Interviewer: A phenylalanine sits near the end of a helix on our target, a bacterial PBP domain-containing protein, just before a loop rich in glycine and proline. Facing it is an 89-residue minibinder.

The target sequence is: MTRLRIGAFILVSAAAVAQAASADAWVVIVHPKSTFSHLERKFVADVFFRRTTQWPDDTPIRPVDASPDSAVRARFSQDILARSVASMRSYWQQRIFSGQGVPPPELRDDVAVVDYVVSHPGAIGYVSRATSLNGAKAVDVD

The starting binder is: SSKEKMLEIMKKIAKMPEESIKEQIKNGGNGDLSDEDVEVLFTFFGFVLARREYDKDNIKLAIIETYNEIKKAAEEGKLEELLEKLLKQ

Backbone model:
Amino acid sequence: MTRLRIGAFILVSAAAVAQAASADAWVVIVHPKSTFSHLERKFVADVFFRRTTQWPDDTPIRPVDASPDSAVRARFSQDILARSVASMRSYWQQRIFSGQGVPPPELRDDVAVVDYVVSHPGAIGYVSRATSLNGAKAVDVD
Amino acid sequence: SSKEKMLEIMKKIAKMPEESIKEQIKNGGNGDLSDEDVEVLFTFFGFVLARREYDKDNIKLAIIETYNEIKKAAEEGKLEELLEKLLKQ
């Protein structure tokens, strides 16, 4: 084995790490028994705006949000909702005080989100890509 | 801690006039409360209501009833008891 082949292996490894830190820094997760393996971005957005409250099989959706000051919350809100976390607070302020809806519960960290999703049928949340899913089902989001 | 912050928020809410809470709800956020007070109110009710899976037809009633419980608990020195009750539901 020449020393050039070792150098190429190291470069490939560095590139793989950089790609894992790309724009999809979050993973959407659902309950382990969910039959939904692929969701459209618009459907996920509608869930977290609470415009859509039922799965296609007419069961209730139980969305949960990451902590408002977390990096995963900011990335998800920008990537999926096309809004800052501050803008989403304004959206929910108006809906609560007009009696039109309540926000998803905000959980303290990725472990809490995984635990909630695993224990509640119909649950959907999002976590940092590096998070151990402990049986939660990752969903492809288009 | 989060609990200590929530208890301080509840103390602030207990000092708000009931009519100001009602006006806030009636006008969808266009009332006589300052922006700071609206943020305090939203922080508490967003946190509590989201955990209880309220029916949307009852959100405004839940806000008023919880506000009245907060006022009574503040007068009796039982805000921590009330917070624990609200989170257990």

What kind of evidence do we have?

Designer: Every structure and binding outcome here is predicted by computer, and none is measured. Each mutant is built on and compared with the baseline, the best design so far.

Interviewer: What does I59D do in the binder's fourth helix?

Designer: It makes a much poorer predicted binder. I59 rests against G99, G101 and V102 in the target's loop, and with aspartate there is no reliable placement of the binder. A charge probably fares badly against this largely nonpolar patch.

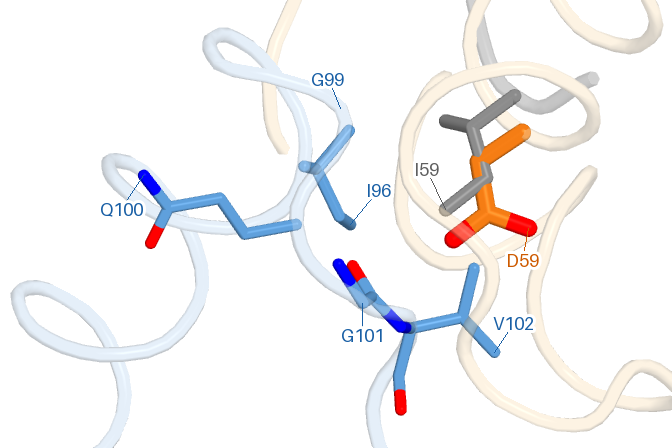
I59D overlaid on the baseline pose, with the old side chain gray, the new one orange and target residues, including G99, G101 and V102, blue. In every panel, a dashed line is a polar contact in that particular model; the text goes by what most predictions agree on, which may be fewer bonds.

Interviewer: And A50V, in the third helix?

Designer: The predicted effect is strongly negative. A50 lies against target P103 and P105, whereas the mutant's docking is uncertain. Those rigid proline rings may leave too little room for a branched side chain.

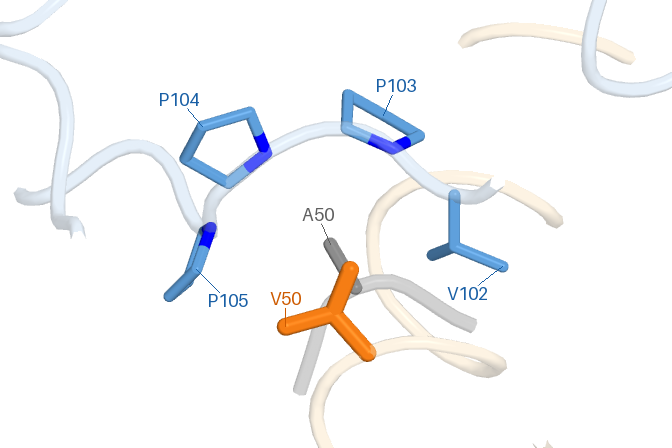
A50V beside target V102, P103, P104 and P105.

Interviewer: How does E39N+K56V fare?

Designer: It is a better predicted binder and becomes the baseline. In the third helix, E39 forms a salt bridge with target R89 and a hydrogen bond to Q93, while N39 simply hydrogen-bonds to R89. In a binder loop, K56 grazes target G99 and Q100, and V56 has no consistent partner. The contacts don't explain the gain, and neither swap can be credited alone.

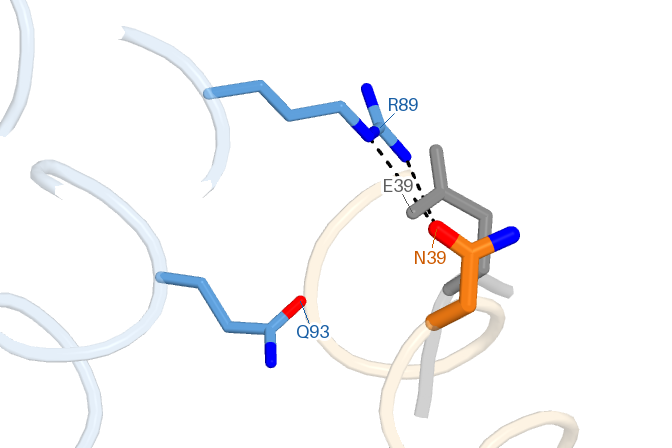
E39N with target R89 and Q93.

Interviewer: From there, what about N39W?

Designer: That mutant is a far poorer predicted binder. The small amide that bonds to target R89 gives way to a bulky ring system, and no convincing complex emerges. Both glutamate and asparagine offer arginine a side-chain oxygen, so tryptophan's lack of one may matter, as may its size.

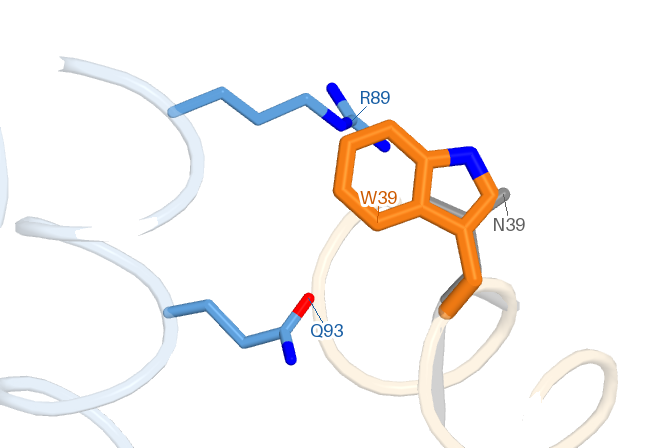
N39W superimposed on the baseline pose near target R89 and Q93.

Interviewer: What happens with G46Y+K60S?

Designer: The pair has a large negative predicted effect. G46, in the third helix, just reaches target I96 and P103, and K60, in the fourth, lies along S98 and G99. The mutant cannot be placed with confidence. Tyrosine could crowd a close approach and serine could lose the packing of lysine's long chain, but the two effects aren't separated.

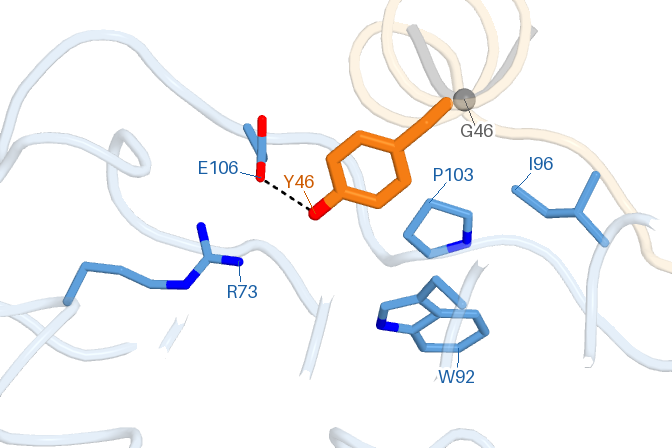
G46Y among target residues including W92, I96 and P103.

Interviewer: And G29F+I59Y?

Designer: It is a much poorer predicted binder. G29, in a binder loop, brushes target F97, while I59 fits against G99, G101 and V102. With both aromatics present, the binding mode is unresolved. Either ring might be too large, or the binder's loop might need glycine's flexibility.

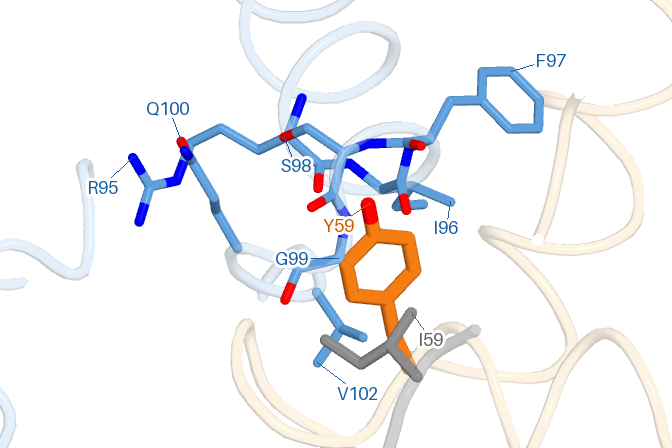
I59Y overlaid on the baseline pose beside target I96, F97, G99 and V102.

Interviewer: What does F42V do?

Designer: Its predicted effect is sharply negative. From the third helix, F42 spreads across R89, W92, Q93, I96 and F97 on the target's helix, and the valine mutant finds no dependable fit. Valine is hydrophobic too, so the ring's reach and flat shape seem to matter.

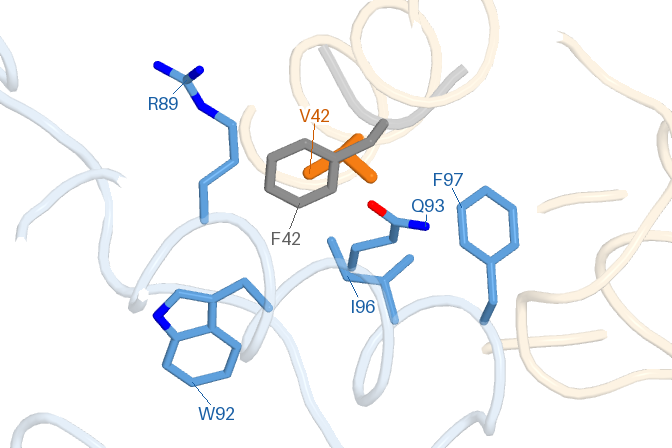
F42V facing target R89, W92, Q93, I96 and F97.

Interviewer: And F42A, at the same position?

Designer: This is also a far poorer predicted binder. Alanine still meets target Q93 and F97, but loses phenylalanine's contacts with R89, W92 and I96. That supports the idea that a short side chain leaves much of this surface uncovered.

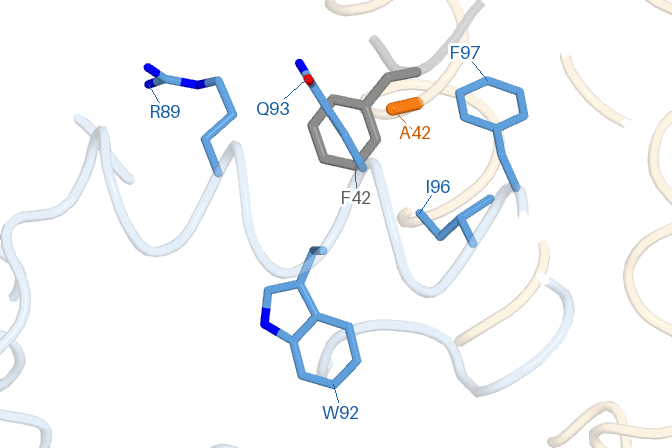
F42A with target R89, W92, Q93, I96 and F97.

Interviewer: What comes of L41I+F42K?

Designer: A strongly negative predicted effect. In the baseline, L41 leans on target F97 beside the broad footprint of F42, but the mutant has no well-defined position. Replacing that ring with a positive charge near target R89 is a plausible cause, though isoleucine's different branching could contribute.

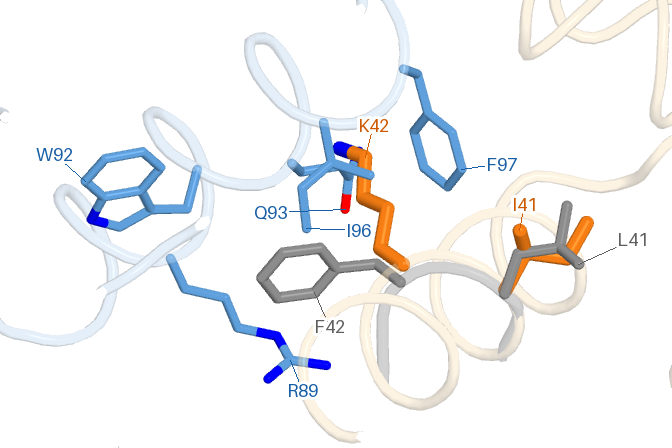
L41I+F42K laid over the baseline pose at target R89, W92, Q93, I96 and F97.

Interviewer: How about V38E+I63P?

Designer: The mutant is a much poorer predicted binder. V38, in the third helix, sits against target F97, and I63, in the fourth, lightly touches I96 and F97. No trustworthy arrangement is found after the swaps. Glutamate brings charge toward a nonpolar ring and proline tends to disrupt helices, so either could be responsible.

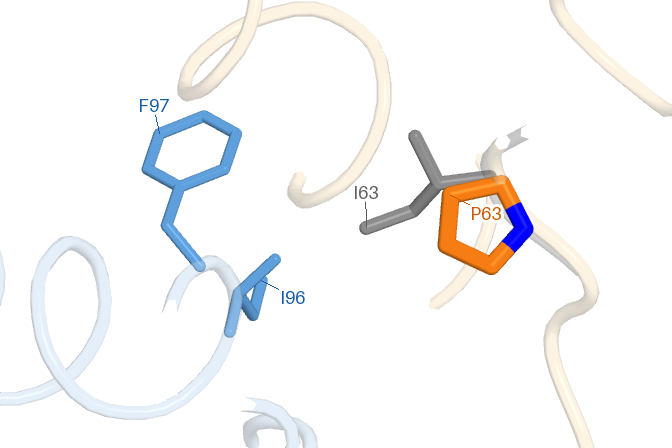
I63P overlaid on the baseline pose next to target I96 and F97.

Interviewer: What about E53D, in a binder loop?

Designer: The predicted effect is negative, and large. Neither glutamate nor aspartate keeps a steady contact with the target, so the contacts don't account for it. Even a swap that preserves charge can shift a prediction considerably.

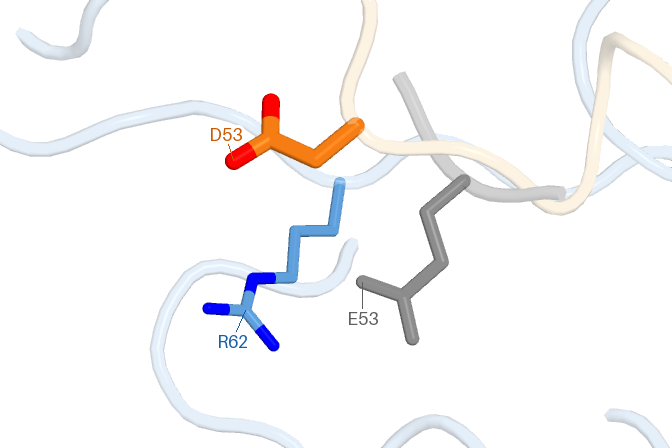
E53D shown with target R62.

Interviewer: And F45Y+E53Y?

Designer: That gives a far poorer predicted binder. F45, in the third helix, skims target I96, E53 has no regular partner on the target, and the mutant's placement is unreliable. The added hydroxyl at 45 might be awkward in nonpolar surroundings, but position 53 is sensitive by itself, so the cause stays open.

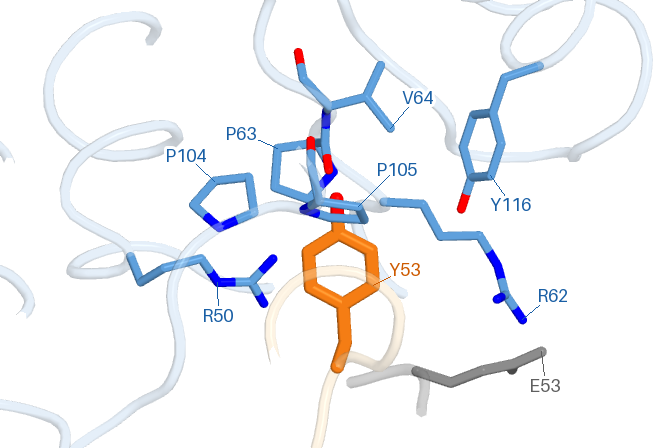
E53Y superimposed on the baseline pose, with target residues including R62, P104 and P105.

Interviewer: How does F42A+I59E turn out?

Designer: Its predicted effect is heavily negative. It removes both the ring covering the target's helix around W92 and I96 and the isoleucine against G99, G101 and V102, and no clear docking remains. F42A is damaging alone, so we can't tell what glutamate adds, although I59D suggests an acid is unwelcome there.

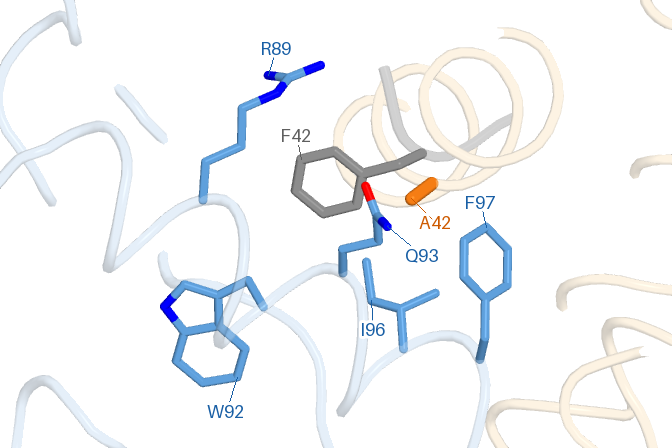
F42A laid over the baseline pose beside target R89, W92, Q93, I96 and F97.

Interviewer: What does Q24L do in the second helix?

Designer: It yields a better predicted binder, and joins E39N+K56V in the baseline. Both glutamine and leucine contact target F97, but with leucine, binder I63 also settles against that ring. Replacing a polar amide with hydrocarbon probably gives F97 a more complete nonpolar pocket.

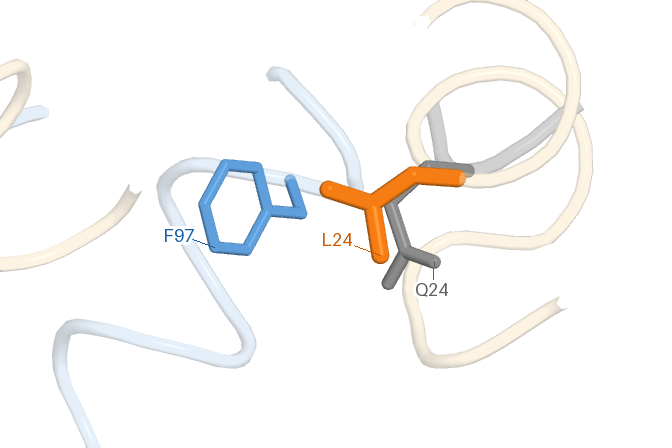
Q24L beside target F97.

Interviewer: And L49F, in the third helix?

Designer: The predicted effect is negative, so leucine stays. In this baseline L49 only grazes target V102, whereas phenylalanine presses against it. Closer contact doesn't guarantee a better design, and the ring may carry a cost in fit that the contacts don't reveal.

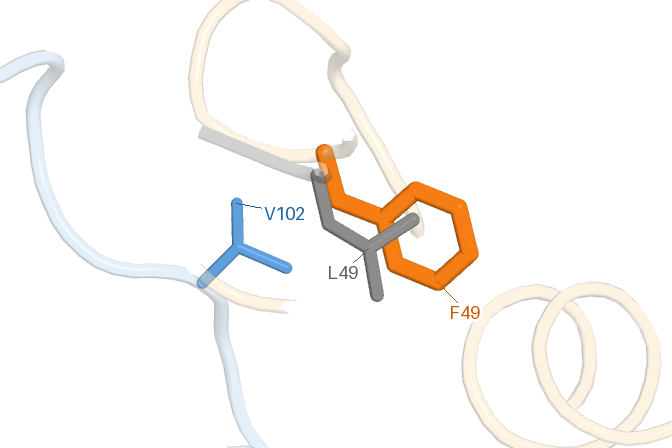
L49F next to target V102.

Interviewer: What happens with G29L+V56S?

Designer: It is a much poorer predicted binder. Of these binder loop residues, G29 now makes no lasting target contact, while V56 rests on target G99. The mutant complex is too uncertain to read. Leucine may restrict a loop shape that glycine allows, or serine may give up valine's packing.

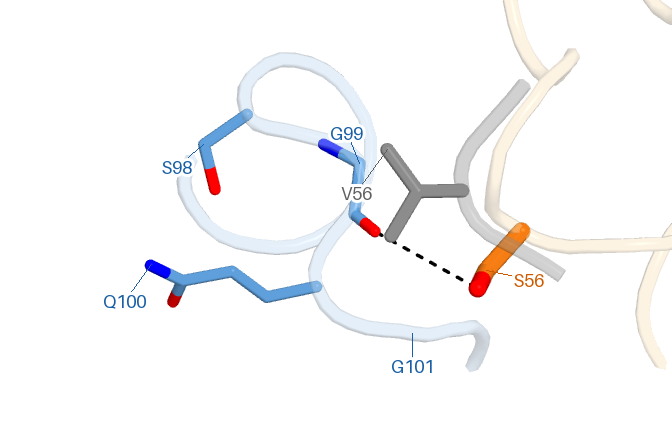
V56S near target S98, G99, Q100 and G101.

Interviewer: How does A50S fare?

Designer: The predicted effect is positive, and the swap enters the baseline. Just before it, A50 sits against target P105, whereas S50 reaches both P103 and P105. Given the result with valine, this spot seems to accept a small addition but not a branched one. No hydrogen bond from the serine to the target is evident.

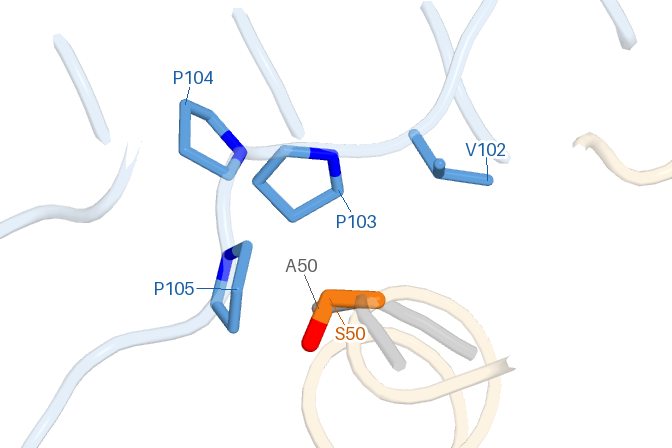
A50S alongside target V102, P103, P104 and P105.

Interviewer: What about L24Q on that baseline?

Designer: Restoring glutamine makes a poorer predicted binder, so L24 is kept. Q24 still touches target F97, but binder I63 loses its packing against the ring. This mirrors Q24L and strengthens the inference that leucine helps the pocket close around F97.

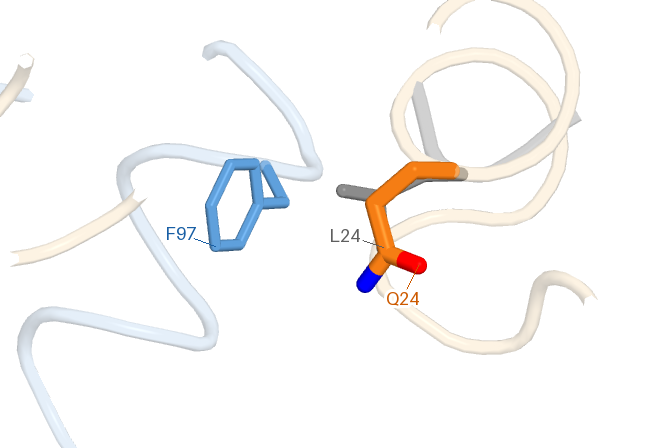
L24Q with target F97.

Interviewer: And G28L?

Designer: It has a strongly negative predicted effect. G28, in a binder loop, passes lightly by target Q94, F97 and S98, and with leucine the binder has no assured position. There may be no space for a side chain, or the turn may need a backbone shape that favors glycine.

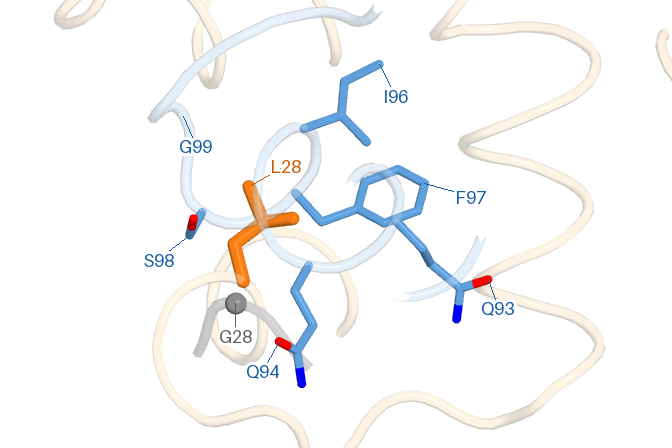
G28L overlaid on the baseline pose near target Q94, F97 and S98.

Interviewer: Which design comes out best overall?

Designer: The one carrying Q24L+E39N+A50S+K56V. It is a far better predicted binder than the start, and its interface is modelled with confidence.

Its sequence is: SSKEKMLEIMKKIAKMPEESIKELIKNGGNGDLSDEDVNVLFTFFGFVLSRREYDVDNIKLAIIETYNEIKKAAEEGKLEELLEKLLKQ

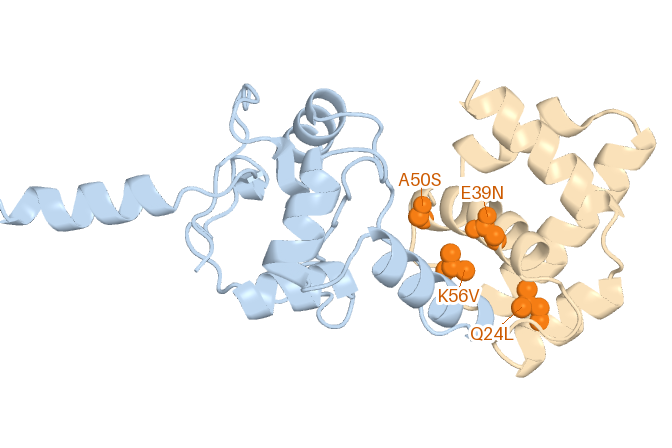
The whole final complex, with the target pale blue, the binder pale orange and the side chains of Q24L+E39N+A50S+K56V as orange spheres.

Interviewer: So what does this target want from a binder?

Designer: The predictions favor a nonpolar pocket around target F97, built from binder L24, V38, L41, F42 and I63, with leucine preferred to glutamine at 24. F42 also spans the neighboring helix surface, where valine and alanine are poor substitutes. Target R89 takes hydrogen bonds from the small polar side chains of binder N39 and T43.

Along the target's loop, they favor a hydrophobic I59 against G99, G101 and V102, leucine over phenylalanine at binder 49, and a small, unbranched serine at 50 against P103 and P105. Binder K60 lies along target S98 and G99, and binder R51 hydrogen-bonds to the backbone of target E106, though no mutant isolates either role.

They disfavor an acid at binder 59, tryptophan at 39, valine at 50, leucine in place of G28 and, for unclear reasons, aspartate at 53. Bulk at G29 or G46, and charge or proline in the pocket around target F97, also look risky, although that evidence comes only from paired swaps.